# Mutations in a minibinder against a bacterial 4'-phosphopantetheinyl transferase

The binder covers a stretch of β-strands and an adjoining loop on its target, a bacterial protein of the 4'-phosphopantetheinyl transferase superfamily. Leucine, isoleucine and valine side chains share this surface with serines, glutamines, histidines and a few charged residues. All structures and binding effects here are computed predictions, not measurements.

Target sequence: MILWQQQASAPLAEALETLARHPELLHPDEIFASDGKARPGPSLAVRGLAKPLLVEALAGQGIELAACQISILPFNAPPEVRLPLALPPGLALHISLSHSGQRVLCLVVLEGRD

Starting binder, 83 residues: MLTLKVGDKIITIKLEGDKIIVLLNGKVIDELNFLDLSSLKIKNESLTSLTYDEDNDEFIAEFSYTVEGDDETKSFELEFLPR

Predicted structure:
């Protein structure tokens, strides 16, 4: 049922700094809204925190994607992982993103369905 | 909920529904949604410890949870500045 799961957390300031040093963590659709509005920094930072976890989960299934090829959208509704390929039948990725004034927190779950 | 007093600072951390609420001397100073997966349930959410890291002046909360469909309890820590 659950094939892989990992949580991560960090101080918001560290997550923002990491994202500033590694903009390649973000997909273009995460950086630029279709309506031209800027994305909130904490919402971007928690996505940057989650990307290594998504890359690792997929790599364990033999799927090699760079962080910038994965998008976590939308921003103002429950997030979903969007990939440039279809997952093999029976695999599903689930994600939780949360942030506050002090912290970012995420969870990535890879589920196997029959 | 857990409460810890260090000097004149009283930190209380509550886990109410899907929210982590942090109070300093009775005043909310931070609020963070707990882990939530839209199509899988997180269950057995618990605040299991609250300690103080004197070297960094941080309060450290430990939480546990289980993802539905997995029998393993997972834990993580969050650090909060007392301000």
């Amino acid at each position: 049922m659950i094939l892989w799961q990992q949580q991560a957390s960090a101080p918001l300031a560290e997550a923002l700094e990491t994202l500033a040093r590694h903009p390649e963590l973000l997909h273009p659709d995460e950086i630029f809204a279709s309506d031209g509005k800027a994305r909130p920094g904490p919402s971007l930072a928690v996505r940057g925190l989650a990307k290594p976890l998504l890359v690792e989960a997929l790599a364990g299934q033999g799927i090699e994607l760079a962080a910038c090829q994965i998008s976590i959208l939308p921003f103002n509704a429950p997030p979903e992982v969007r990939l440039p390929l279809a997952l093999p039948p029976g695999l599903a990725l689930h994600i939780s993103l949360s942030h506050s004034g002090q912290r970012v927190l995420c969870l990535v779950v890879l589920e196997g369905r029959d | 909920m857990l409460t810890l007093k260090v000097g004149d600072k009283i930190i209380t951390i509550k886990l109410e529904g899907d929210k982590i609420i942090v109070l300093l001397n009775g005043k909310v100073i931070d609020e963070l949604n707990f882990l939530d997966l839209s199509s899988l349930k997180i269950k057995n959410e618990s605040l299991t410890s609250l300690t103080y890291d004197e070297d960094n002046d941080e309060f450290i909360a430990e939480f546990s949870y289980t993802v539905e469909g997995d029998d393993e309890t997972k834990s993580f820590e969050l650090e909060f500045l007392p301000r």

Each mutant is made from, and compared with, the working design: the best binder so far, initially the starting sequence. Mutations are always in the binder.

## Phe76 to His

Phe76, in the binder's seventh strand, rests against target Gln7 and Leu105. Predicted affinity following the mutation turns out far lower. The mutant cannot be placed reliably on the target, probably because a smaller, more polar ring is a poor partner for Leu105.

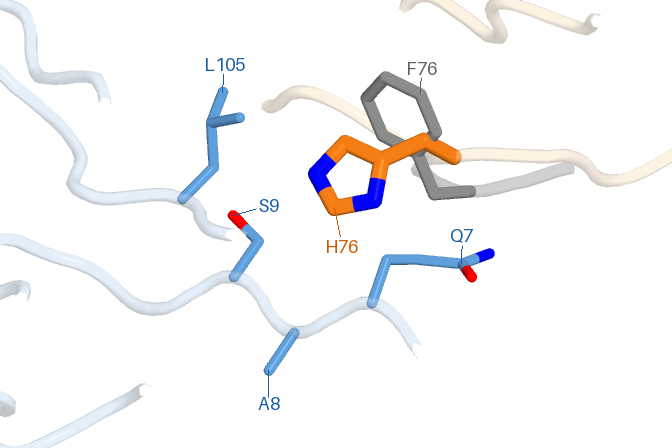
Phe76 to His, with the old side chain gray, the new one orange, and target Gln7, Ala8, Ser9 and Leu105 blue. Each close-up shows one of several predicted models, with close polar atoms joined by dashes; the text goes by what most predictions agree on, which may be fewer bonds.

## Leu81 to Phe

Leu81, in the binder's tail, makes a backbone hydrogen bond to target Gln102. With Phe in place, modelled binding stays about level, and the mutation is not kept. The ring adds contact with Gln102, but the hydrogen bond persists, suggesting that the backbone matters more here.

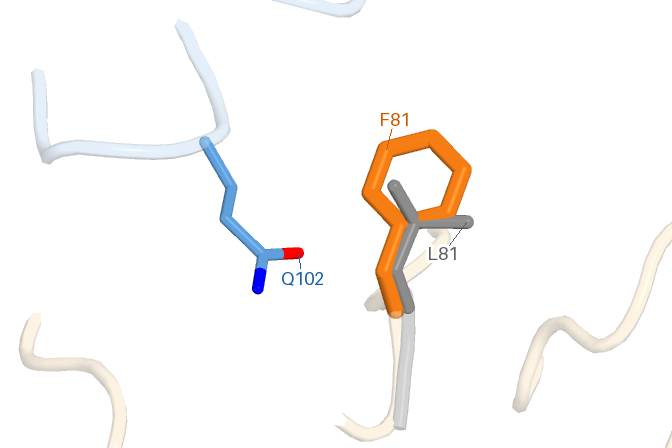
Leu81 to Phe beside target Gln102.

## Leu32 to Asn

Leu32, in the fourth strand, nestles among target Ser98, His99, Ser100 and Leu105. Binding after the mutation is predicted to be much weaker. Asn trades those contacts for a hydrogen bond to Ser98, and binder Phe34 replaces Leu35 against target Leu105. One polar bond seems poor compensation for a fitted hydrophobic side chain.

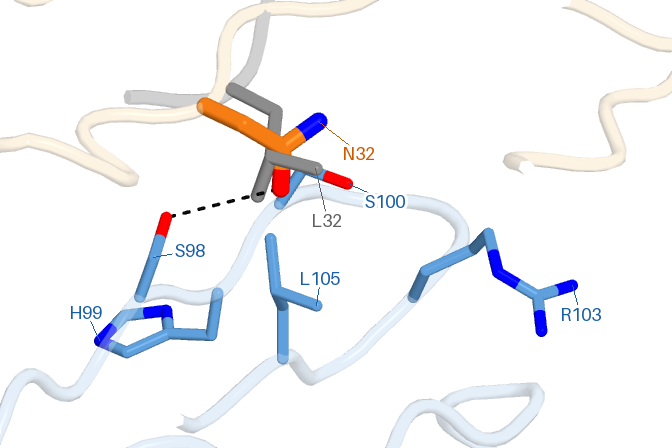
Leu32 to Asn among target Ser98, His99, Ser100 and Leu105.

## Lys74 to Arg

Lys74, in the seventh strand, lies against target Gln5. Computed affinity following the mutation is probably lower, so Lys stays. Arg touches the same residue, and the contacts offer no explanation for a difference.

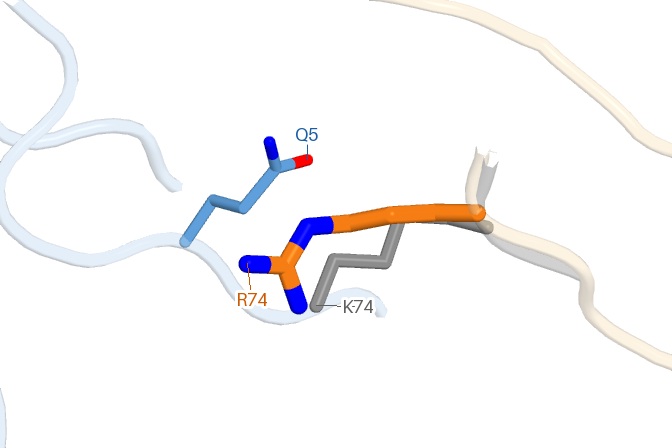
Lys74 to Arg beside target Gln5.

## Asp70 to Lys

Loop residue Asp70 touches target Ile2 and hydrogen-bonds to Gln5. With Lys in place, predicted binding stays roughly level, and Asp is retained. Lys keeps the Ile2 contact but loses the bond, while binder Leu40 and Tyr65 gain contacts with target Val109 and Gln7, respectively. These changes may offset one another.

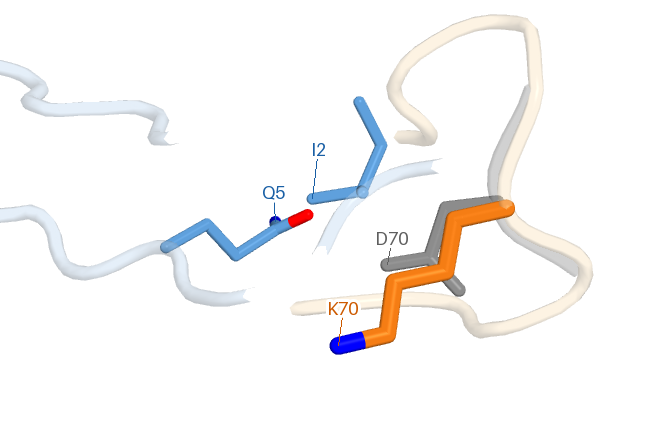
Asp70 to Lys near target Ile2 and Gln5.

## Ser75 to Gln, Phe76 to His and Arg83 to Ser

Ser75 bonds through its backbone to target Gln7, Phe76 meets Gln7 and Leu105, and the binder's terminal Arg83 grazes target Gln102. Modelled binding after these mutations is far weaker. No dependable arrangement of the complex emerges. His76 does this alone, so the other two mutations cannot be judged.

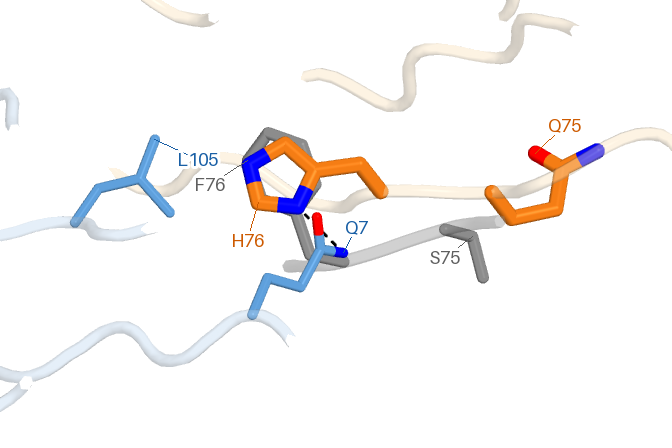
Ser75 to Gln and Phe76 to His, with target Gln7 and Leu105.

## Leu35 to Thr, Ser39 to Asn and Glu79 to Asp

In the loop after the fourth strand, Leu35 contacts target Leu105 and Leu107, and Ser39 hydrogen-bonds to target His94. Glu79, in the seventh strand, holds target Arg103 by a salt bridge and a backbone hydrogen bond. Predicted affinity following these mutations turns out much lower. The binder's position becomes uncertain. Less hydrophobic surface at 35 or a shorter reach at 79 could contribute, but no mutation is isolated.

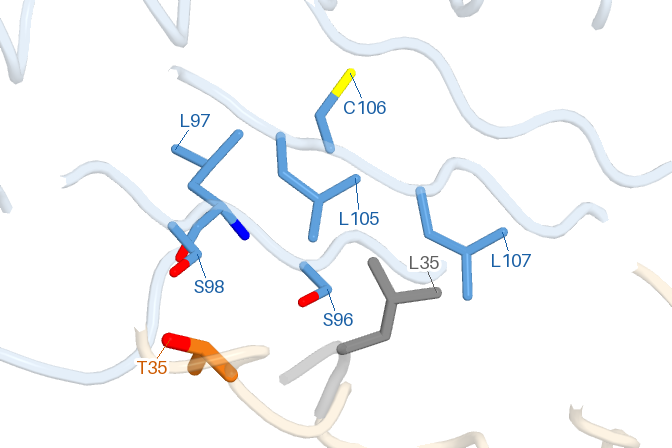
Leu35 to Thr, overlaid on the working design's pose, near target Ser96, Leu105 and Leu107.

## Asp30 to Phe

Asp30, in the fourth strand, hydrogen-bonds to target Ser100 and the backbone of Gly101, and touches Gln102. With Phe in place, computed binding falls sharply. The mutant finds no convincing position, likely because this target loop favors a carboxylate that can accept its hydrogen bonds.

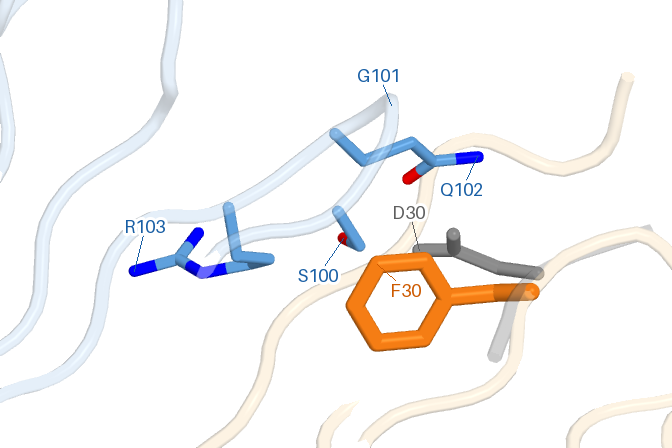
Phe replacing Asp30, overlaid on the working design's pose, by target Ser100, Gly101 and Gln102.

## Phe80 to Leu

Phe80, at the end of the seventh strand, leans on target Arg103. Binding after the mutation is expected to be weaker. Leu hardly reaches Arg103, binder Glu79 loses its salt bridge to it, and Leu81 loses its bond to target Gln102. The ring may steady the arginine and the interactions around it.

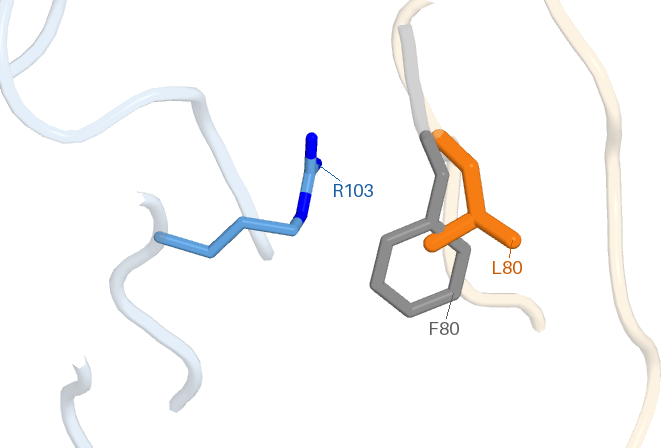
Phe80 to Leu beside target Arg103, with the old binder overlaid on the new pose.

## Leu35 to Val

Leu35 reaches from its loop to target Leu105 and Leu107. Modelled affinity following the mutation turns out far lower. Val still touches both and adds target Ser96. However, the binder's Glu79 salt bridge disappears, and the backbone bond to target Gln102 passes from binder Leu81 to Ile29. A short, β-branched side chain may make the binder sit differently.

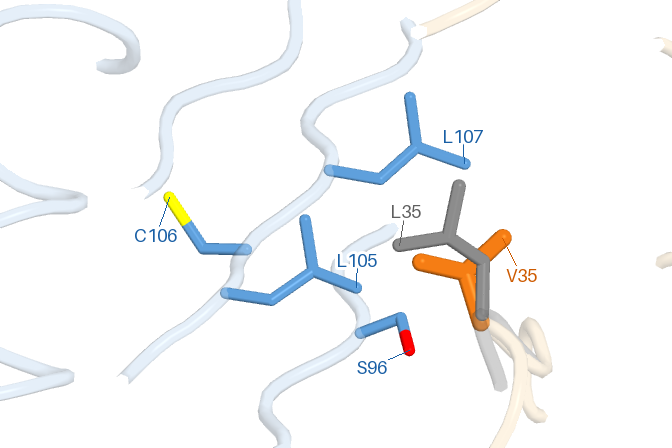
Leu35 to Val with target Ser96, Leu105, Cys106 and Leu107.

## Leu32 to Phe

Leu32 occupies the space by target Ser98, His99, Ser100 and Leu105. With Phe in place, predicted binding falls steeply. The ring gains target Arg103 but leaves His99. Binder Asp30 and Leu35 each give up a contact, and Asp36 loses its backbone bond to target Ser96. Taken with the Asn mutant, this suggests a site that needs leucine's shape as well as its hydrophobicity.

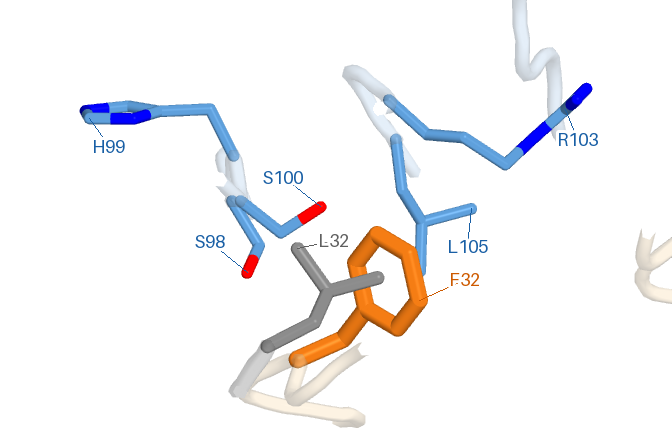
Leu32 to Phe among target Ser98, His99, Ser100, Arg103 and Leu105.

## Leu40 to Gln

Loop residue Leu40 sits against target His94. Computed binding after the mutation is much weaker. Gln leaves His94 and hydrogen-bonds to target Glu111. That bond must compete with water, and is probably worth less than nonpolar contact with the histidine ring.

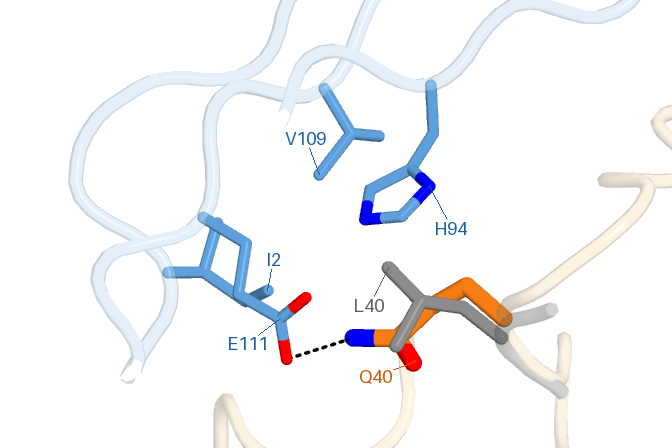
Leu40 to Gln near target His94, Val109 and Glu111.

## Gly69 to Tyr

Gly69, in the loop between the sixth and seventh strands, only brushes target Met1 and Ile2. Predicted affinity following the mutation turns out far lower. The complex has no well-defined geometry. Such light contacts do not explain the loss, though the loop may need glycine's small size or flexibility.

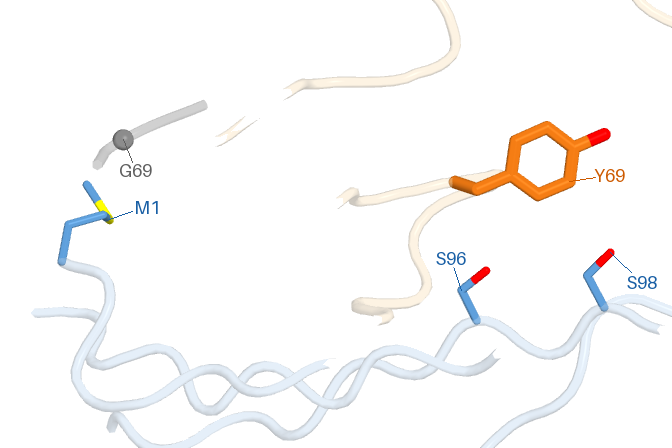
Gly69 to Tyr, overlaid on the working design's pose, with target Met1, Ser96 and Ser98.

## Val67 to Ile

Val67, in the sixth strand, contacts target Ile2. With Ile in place, modelled binding rises, and this mutant becomes the working design. Ile67 lightly touches target Ile2, Gln5 and Val109. The added carbon may fill spare room, although contacts this faint do not clearly explain the gain.

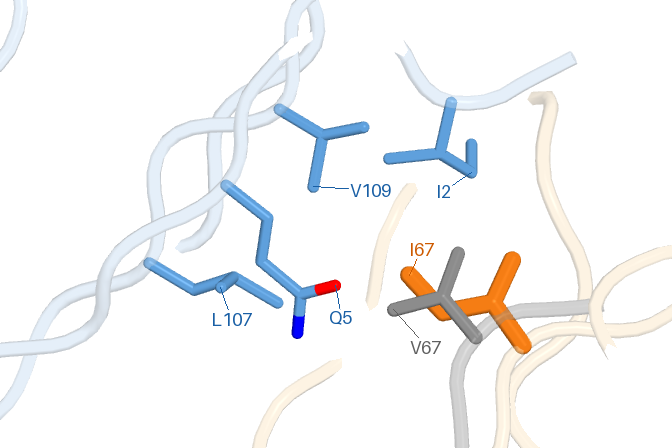
Val67 to Ile near target Ile2, Gln5, Leu107 and Val109.

## Asp30 to Tyr

Asp30 bonds to target Ser100 and Gly101 and lies against Gln102. Binding after the mutation is predicted to be far weaker. As with Phe, the binder has no reliable placement. A hydroxyl on a bulky ring apparently cannot stand in for the carboxylate.

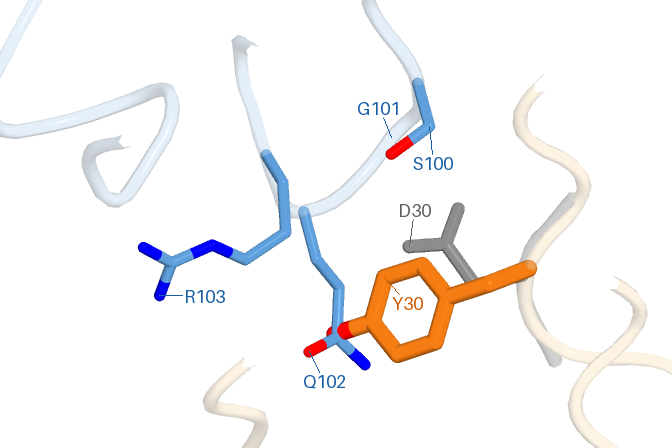
Asp30 to Tyr, overlaid on the working design's pose, by target Ser100, Gly101 and Gln102.

## Phe76 to Asp

Phe76 covers target Gln7 and Leu105. Computed affinity following the mutation turns out much lower. How the mutant would dock is unresolved. Both Asp and His point to a need for a large nonpolar side chain here.

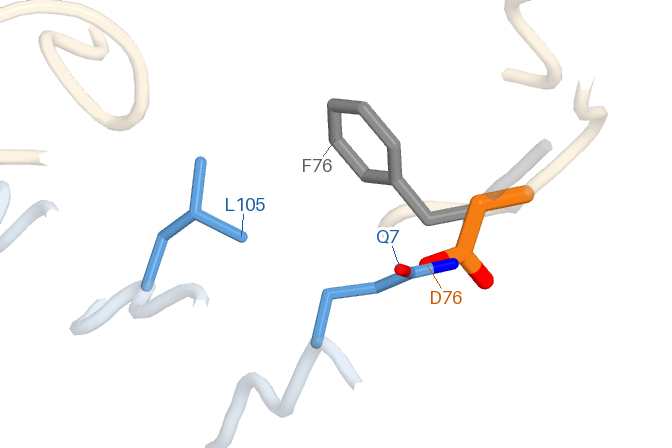
Phe76 to Asp with target Gln7 and Leu105.

## Asp30 to Glu, Leu35 to Phe and Asp36 to His

Asp30 engages the target loop from Ser100 to Gln102, Leu35 meets target Leu105 and Leu107, and loop residue Asp36 bonds through its backbone to target Ser96. With all three mutations in place, predicted binding rises, and they join Ile67 in the working design.

Glu30 keeps the earlier hydrogen bonds, adds one to the backbone of target Gln102 and lies against Gly101. Phe35 retains both leucines and spreads to target Gln7, Ser96 and Cys106, while His36 preserves the backbone bond. Elsewhere, binder Ile67 settles against target Ile2 and Asp70 bonds to target Gln5, while some contacts go, including binder Glu77's backbone bond to target Ser9. The longer acid and broader ring are plausible contributors, but the effects cannot be separated.

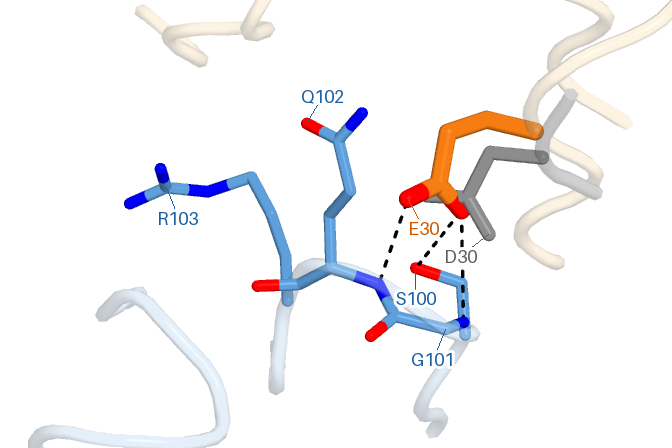
Asp30 to Glu with target Ser100, Gly101, Gln102 and Arg103.

## The resulting design

The best design carries Asp30 to Glu, Leu35 to Phe, Asp36 to His and Val67 to Ile, and is predicted to bind far better than the starting binder.

Final sequence: MLTLKVGDKIITIKLEGDKIIVLLNGKVIEELNFFHLSSLKIKNESLTSLTYDEDNDEFIAEFSYTIEGDDETKSFELEFLPR

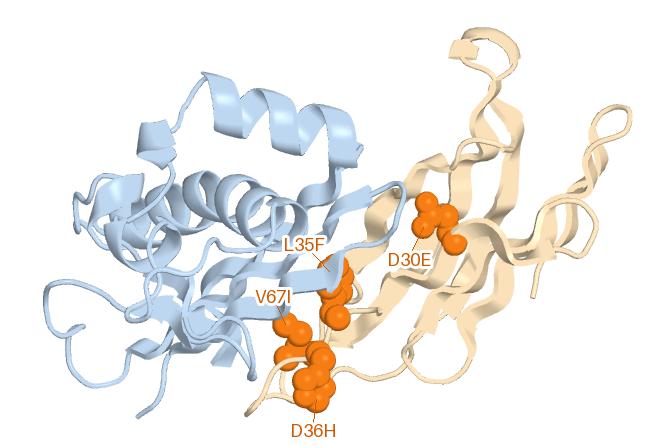
The final complex, with the target pale blue, the binder pale orange and the mutated side chains as orange spheres.

## What this target wants from a binder

The predictions favor fitted hydrophobic side chains around target Leu105: Leu at binder position 32, Leu or Phe at 35, and Phe at 76. They also favor Leu40 against target His94, and Ile over Val at 67, near target Ile2 and Val109.

Around these, they favor an acid at binder position 30 to accept hydrogen bonds from the target's Ser100 loop, and Phe80 alongside the salt bridge from Glu79 to target Arg103. Backbone hydrogen bonds from binder positions 33, 36, 75, 79 and 81 appear in both the starting and final complexes. Positions 70 and 81 tolerate the substitutions tried.

The changes to avoid, by these predictions, are aromatic rings at 30, polar residues at 32, 40 or 76, extra bulk at 32 or 69, and smaller side chains at 35 or 80. At both 32 and 40, trading a hydrophobic contact for a new hydrogen bond greatly weakens modelled binding.